# Reading a minibinder interface on FliW, one pair of changes at a time

A tyrosine on a short helix is the landmark of this site on the flagellar assembly factor FliW. It sits in a run of aromatic residues, with a lysine close by and hydrophobic patches on either side. All structures and outcomes below are computational predictions, presumably reasonable guesses but not measured results.

FliW sequence: MDQPVKILFKNGLPGFETLRYFSISRAFAETEFYYLQSNEETEICFLCINPFHYTKHYEFVVPQPIQEELGIQRLEDVAVFNIVTINGQLDQATVNLQAPLVINVPLRKGMQVVLNDPALNIKESLKSLLQGTVGK

Starting 68-residue minibinder: MLRFRQGNVSSEEEVDRKRRIMGEVWSRAIDYFKENGIEVPPGAYISKDDMKLIIDTMKTFLKEVISQ

Predicted starting complex, target first:
């Protein structure tokens, strides 16, 4: 049984700073596609992916103050998701690689972390990411 | 300081397999939406109805792709 996991985003999300309680669910049993739904305004929902299952080139470091705020001590306690924006048409869908959602799963605490890495694309094509044409 | 990267989560073989499968699924979903004139309004989030349509379409194509 695949049940939603309730996560506290103490600082909300950019543009939704007052929405703090979310549920995250696997969209498909065999993939790393997820949806994130506000428990406070139920019409607000985001499609997400775990990019580490789909690309070999994504990496980042979470700044120490943010690791401490989230209570992160070990990598295996952390889940990473990136929000997908559809942009009107599916072939125009993008992934914000600059701002992963970082979740301490045991503590049920999450934060959207804005990275300051100019090599990371805010609007990475989802089609390109999934087809392996990024970086060619 | 903890570094998050693909090698800490999945093998390169699993990345290649998932990309092959979901790349095809997404490509078929793109074609289906184009052929049927289905658009999703731009915005910061996706409506529940649009999310359900996207997910159901991808599930259908996933079943087809993995059954071959």
């Amino acid at each position: 049984m695949d049940q939603p996991v309730k996560i506290l985003f103490k600082n909300g999300l950019p543009g939704f700073e007052t929405l703090r309680y979310f549920s995250i669910s696997r969209a498909f049993a065999e993939t790393e596609f997820y949806y994130l739904q506000s428990n406070e305004e139920t019409e607000i929902c985001f499609l997400c992916i775990n990019p580490f299952h789909y690309t070999k080139h994504y990496e980042f470091v979470v700044p120490q103050p943010i690791q401490e705020e989230l209570g992160i001590q070990r990598l295996e306690d952390v889940a990473v998701f990136n929000i997908v924006t559809i942009n009107g048409q599916l072939d125009q869908a993008t992934v914000n690689l600059q701002a992963p959602l970082v979740i301490n799963v045991p503590l049920r605490k999450g934060m959207q972390v804005v990275l300051n890495d100019p090599a990371l694309n805010i609007k990475e094509s989802l089609k390109s990411l999934l087809q392996g044409t990024v970086g060619k | 300081m903890l570094r998050f990267r693909q090698g800490n989560v999945s093998s390169e073989e699993e990345v290649d397999r998932k990309r092959r499968i979901m790349g095809e699924v997404w490509s078929r979903a793109i074609d289906y939406f184009k052929e049927n004139g289905i658009e999703v309004p731009p915005g910061a989030y996706i409506s529940k109805d649009d999310m359900k349509l996207i997910i159901d379409t991808m599930k259908t194509f996933l079943k087809e792709v993995i059954s071959q």

The binder begins with a short strand whose Phe4 pairs with the backbone of FliW's Phe60. Its first helix crosses the landmark, target Tyr54, and its second covers target Phe28 and Tyr35. Each round is compared with the parent, the best design so far, and changes always refer to the binder.

## Round 1: F4L and A44M

F4L with A44M leaves the ranking about level. On the binder's strand, leucine reaches the same target residues as phenylalanine (Phe52, Phe60, Val62, Leu75 and Val78) and keeps the backbone pairing, so this pocket may not require a ring. In the loop between the helices, Met44 adds target Gly15 to the existing Phe16 contact. Neither change is kept.

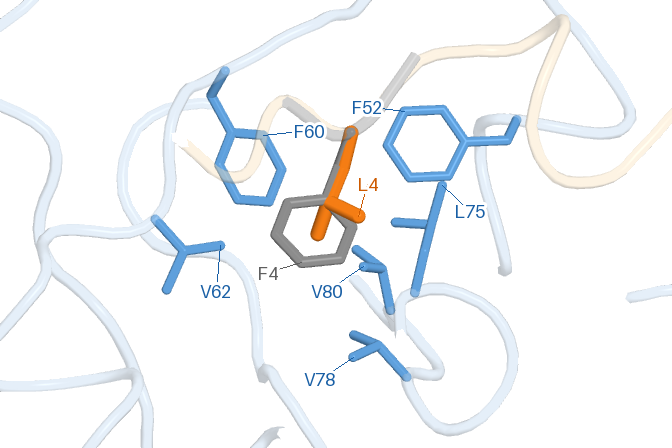
F4L among target Phe52, Phe60, Val62 and Leu75, with the old side chain gray, the new one orange and target residues blue. The close-ups each come from a single predicted structure, whose polar contacts are dashed; the text goes by what most predictions agree on, which may be fewer bonds.

## Round 2: W26F and K59E

The calculation is indifferent to W26F plus K59E, and the parent stays. The smaller ring in the first helix gives up target Ile86 but still meets Leu90, Leu126, Lys127 and Leu130. In the second helix, Glu59 rests against target Phe28 as lysine does, suggesting that charge matters little there.

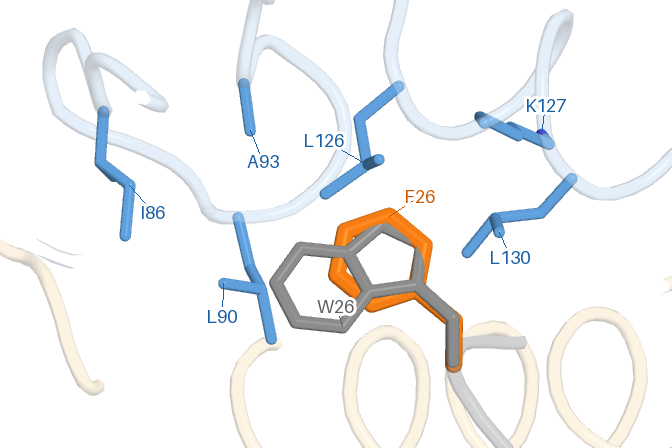
W26F with target Ile86, Leu90, Leu126 and Leu130.

## Round 3: M1I and A44L

M1I and A44L bring no clear predicted change and are dropped. The binder's terminal Ile1 takes over methionine's contact with target Val61, while Leu44, like alanine, meets only target Phe16. The extra hydrophobic bulk finds no new partner.

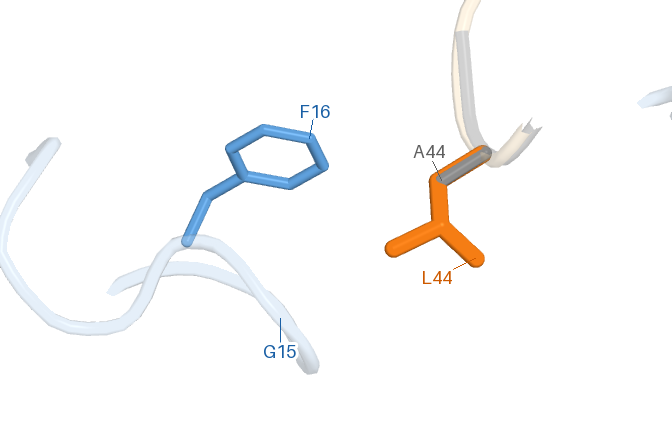
A44L beside target Gly15 and Phe16.

## Round 4: M1P and G23S

With M1P and G23S, the design ranks alongside the parent, which is retained. Binder Pro1 only grazes target Val61 and Gln67, whereas Ser23 in the first helix settles against target Leu130, which glycine hardly reaches. Binder Arg19 gains hydrogen bonds to the target backbone, but Arg5 loses its salt bridge to target Glu59. These shifts may cancel.

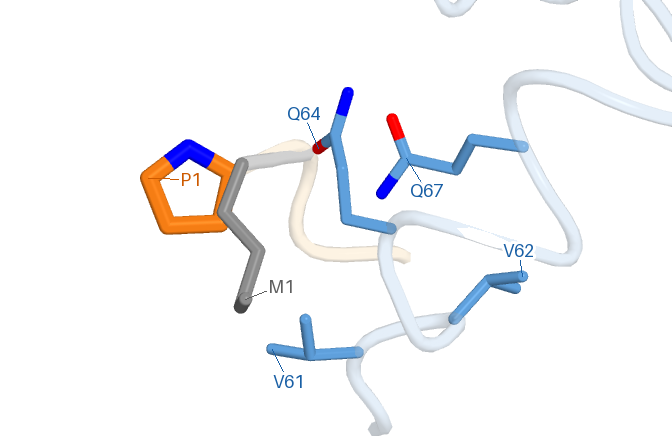
M1P near target Val61 and Gln67.

## Round 5: Q6L and I55F

Q6L with I55F is roughly neutral in the calculation, so neither carries forward. The modelled strand nevertheless slides: binder Leu6 leaves target Thr55 and Lys56 to take over Phe4's pocket and backbone pairing, and Phe4 moves toward target Gln67 and Ile72. The pocket again appears to accept leucine. In the second helix, Phe55 trades target Phe28 for Leu47.

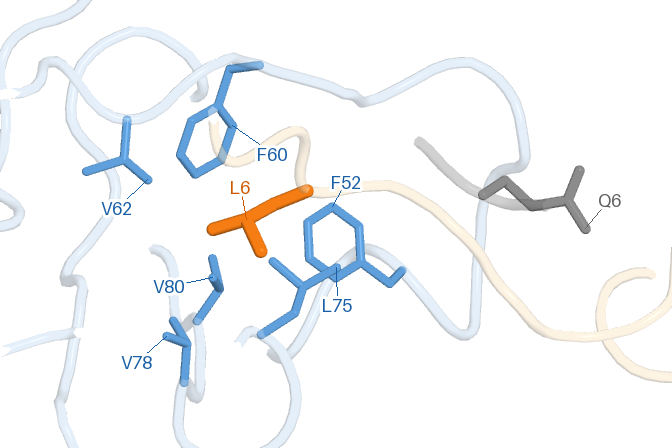
Q6L with target Phe52, Phe60, Val62 and Leu75, the old binder laid onto the new pose.

## Round 6: E12D and A44Q

E12D and A44Q give a predicted gain, and this variant becomes the parent. Binder Asp12, early in the first helix, still touches target Lys56, and Gln44 still touches target Phe16. Elsewhere, binder Lys18 gains target Thr31, Lys48 loses target Thr42, and Arg19 comes near the like charge of target Lys56. These contacts do not explain the gain.

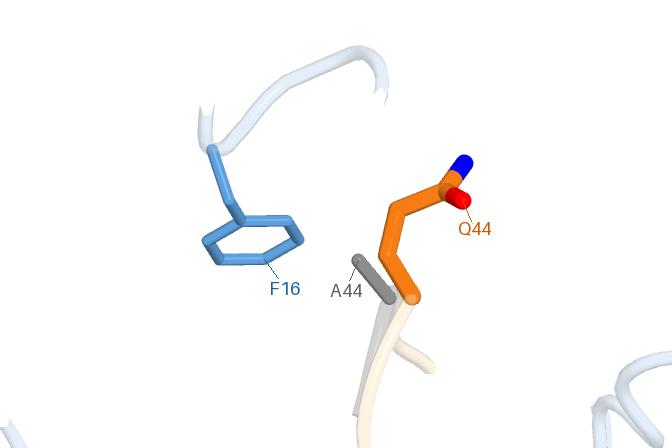
A44Q against target Phe16.

## Round 7: R5I and V9L

The modelled interaction holds steady with R5I and V9L, leaving the parent in place. Binder Ile5 lies against target Glu59 but has no charge to offer it. In the following loop, Leu9 keeps target Phe52 and loses His53. A new backbone hydrogen bond between binder Leu2 and target Val62 may compensate.

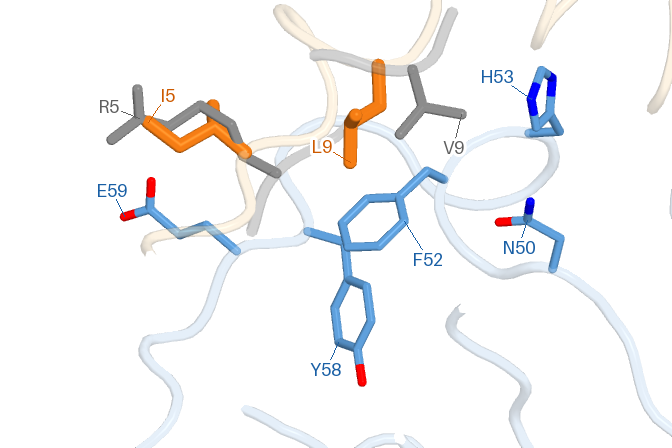
R5I and V9L with target Phe52, His53 and Glu59.

## Round 8: G23V and Q44W

G23V with Q44W produces a large predicted loss and is discarded. Binder Val23 presses against target Leu130 and Gln131, while Trp44 finds only target Phe16. Binder Arg19 loses its hydrogen bond to the backbone of target Leu129, and Arg3 its salt bridge to target Glu59. A branched side chain replacing glycine could crowd the helix, though the bulky tryptophan may also be responsible.

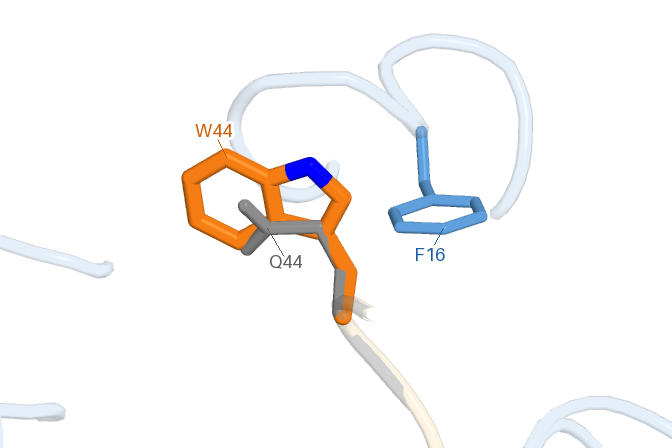
Q44W against target Phe16.

## Round 9: Q6R and M51I

Q6R and M51I are disfavored by the calculation, so the parent stands. Binder Arg6 adds a hydrogen bond to the backbone of target Lys56. In the second helix, Ile51 retains methionine's target partners, Tyr35, Cys45, Phe46 and Leu47. The contacts show no obvious cause, although isoleucine's branching might fit less comfortably than a flexible methionine.

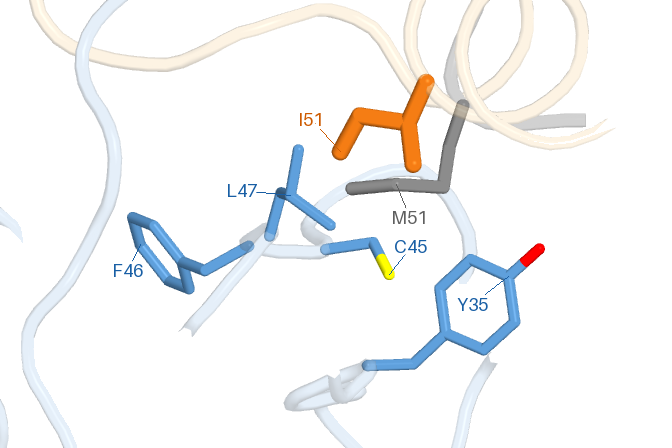
M51I with target Tyr35, Cys45, Phe46 and Leu47.

## Round 10: R19P and M51R

Combining R19P and M51R weakens the modelled interaction, and both are dropped. Binder Pro19 loses arginine's hydrogen bonds to the backbone of target Tyr54 and Leu129, and proline tends to distort a helix. Binder Arg51 loses target Phe46 and Leu47, plausibly because a charged group suits that hydrophobic patch poorly.

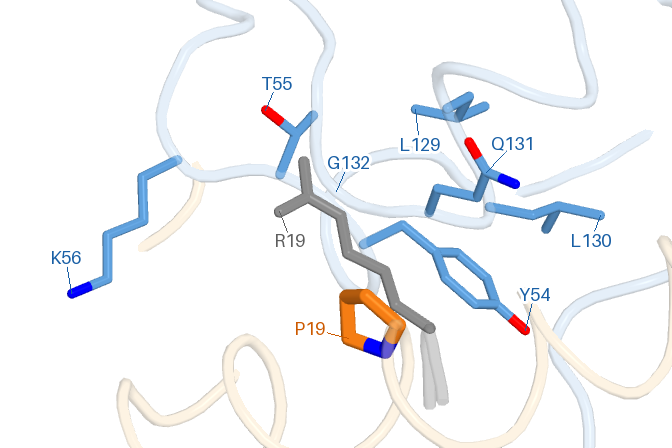
R19P near target Tyr54, Lys56, Leu129 and Leu130.

## Round 11: M1S and R19Q

M1S and R19Q are predicted to stabilize the complex, and both enter the parent. Binder Gln19 preserves the hydrogen bonds to the backbone of target Tyr54 and Leu129 without placing a positive charge beside target Lys56. That is an appealing explanation, but the effect cannot be separated from that of Ser1, which largely lets go of target Val61.

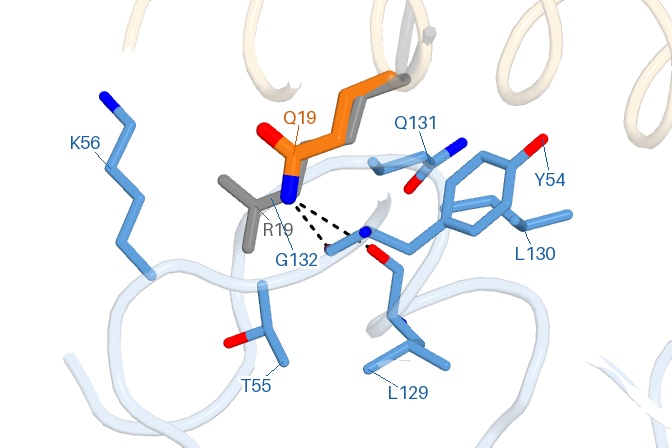
R19Q near target Tyr54, Lys56 and Leu129.

## Round 12: Q6F and G23A

The variant carrying Q6F and G23A ranks worse and is set aside. Binder Phe6 keeps target Phe52 but loses Thr55 and Lys56, polar neighbors that may suit glutamine better. Ala23 makes fuller contact with target Leu130. Since serine is tolerated there in round 4, the loop change is a reasonable suspect, especially as nearby binder Val9 also loses target Phe52.

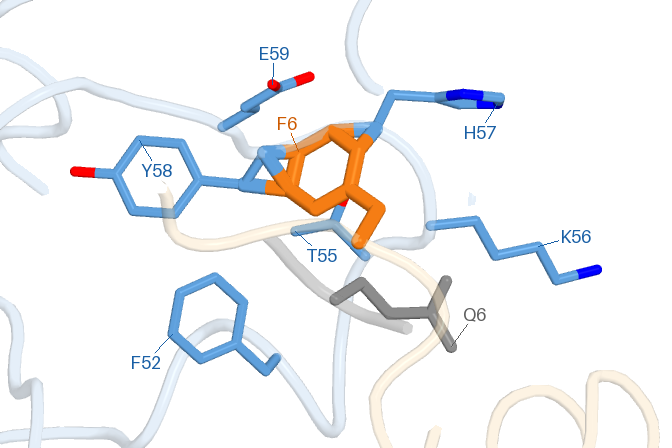
Q6F with target Phe52, Thr55 and Lys56.

## Round 13: M22Q and L62Y

With M22Q and L62Y the modelled interaction gets stronger, making this the new parent. In the first helix, Gln22 turns methionine's simple contact with target Thr31 into a hydrogen bond, keeps Phe33 and Tyr54, and adds Leu130. In the second helix, Tyr62 lies against target Phe28 and Glu30, where leucine scarcely reaches the surface. Either the polar bond or the longer aromatic side chain could account for the gain.

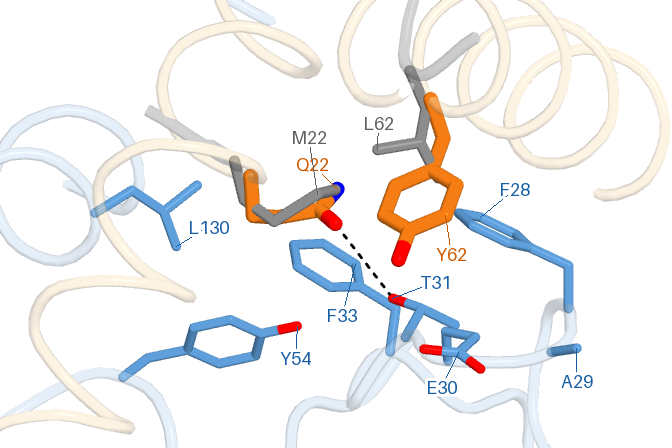
M22Q and L62Y with target Phe28, Glu30, Thr31, Phe33 and Tyr54.

## Round 14: L2S and K48H

L2S plus K48H is predicted to destabilize the complex and is not kept. Binder Ser2 abandons leucine's contacts with target Gln67 and Leu75, probably leaving hydrophobic surface uncovered. At the start of the second helix, His48 keeps the backbone pairing with target Glu43 and reaches Cys45, but the hydrogen bond from its backbone to the glutamate side chain disappears.

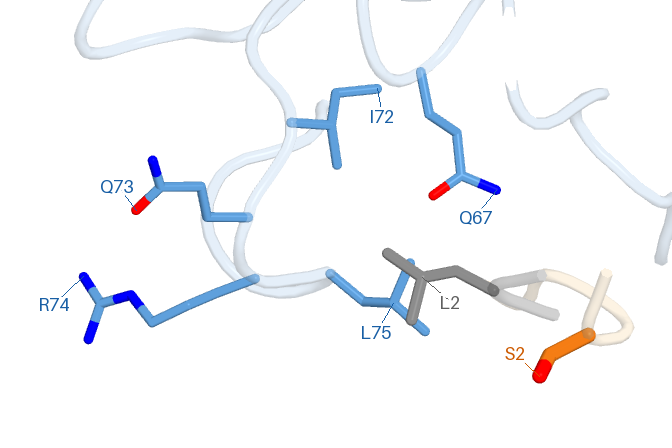
L2S near target Gln67, Ile72 and Leu75.

## Round 15: V15Y and K48Y

V15Y and K48Y amount to a predicted loss, so the parent continues. Binder Tyr15, in the first helix, adds hydrogen bonds to the backbone of target Tyr54, Thr55 and Lys56. However, binder Gln6, Val9 and Ser10 lose contacts with target Phe52 or His53, as if the ring displaces their loop. Tyr48 meets target Cys45 but holds Glu43 only through backbone pairing.

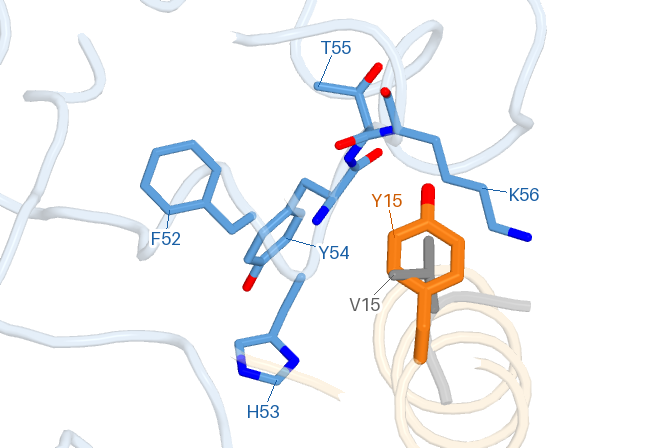
V15Y along target Phe52, His53, Tyr54, Thr55 and Lys56.

## Round 16: F4L and I55V

F4L with I55V makes no appreciable difference to the ranking, and the parent is retained. Binder Leu4 again reproduces phenylalanine's pocket contacts, and Val55 still reaches target Ala27 and Tyr35. The hydrogen bond between binder Gln22 and target Thr31 disappears, which cautions against treating it as essential.

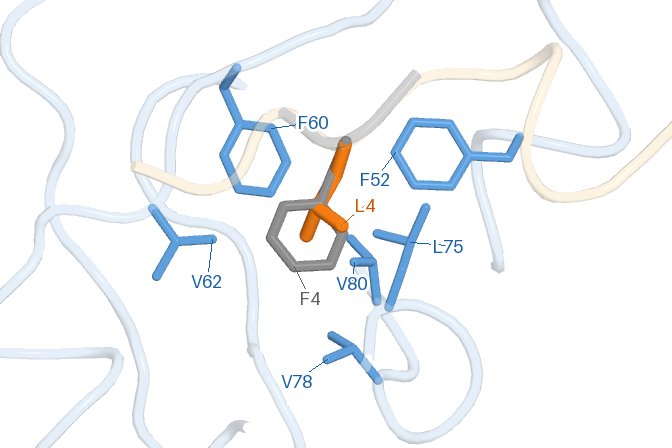
F4L among target Phe52, Phe60, Val62 and Val78.

## What FliW wants from a binder

The best design is the one from round 13. It carries M1S, E12D, R19Q, M22Q, A44Q and L62Y, and ranks far better than the start in the calculation.

Final sequence: SLRFRQGNVSSDEEVDRKQRIQGEVWSRAIDYFKENGIEVPPGQYISKDDMKLIIDTMKTFYKEVISQ

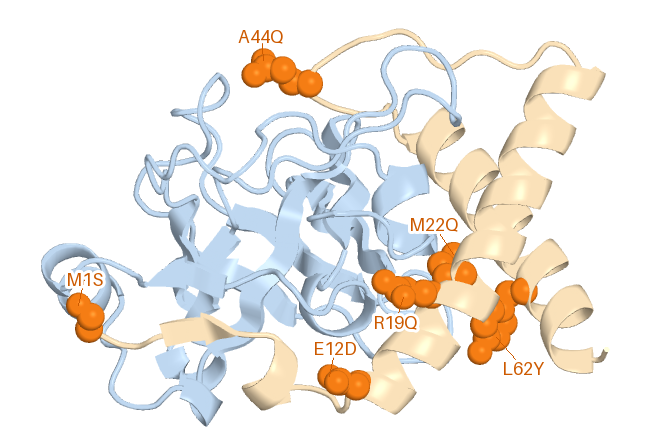
The final complex, with FliW pale blue, the binder pale orange and side chains that differ from the start as orange spheres.

The predictions favor hydrophobic anchors spread across the site. Binder position 4 takes phenylalanine or leucine in the pocket by target Phe60, with Leu2 covering target Leu75 alongside. An aromatic residue at 26 meets target Leu90, Leu126 and Leu130, binder Met51 fits beside target Tyr35 and Phe46, and binder Tyr62 extends the interface over target Phe28. Backbone pairing with target Glu43, Cys45, Phe60 and Gly88 ties these regions together, as do salt bridges from binder Asp16 to target Lys56 and from binder Lys34 to target Asp91.

Around target Tyr54, the calculation favors neutral polar side chains, with glutamine at binder positions 19 and 22, next to a compact Val15. Positions 1, 55 and 59 look tolerant, and extra hydrophobic bulk at 44 shows no benefit.

The disfavored variants suggest avoiding proline at binder position 19, valine at 23, serine at 2, arginine or phenylalanine at 6, isoleucine or arginine at 51, and rings at 15, 44 or 48. Each of these comes paired with another change, so treat them as warnings whose individual costs remain unknown.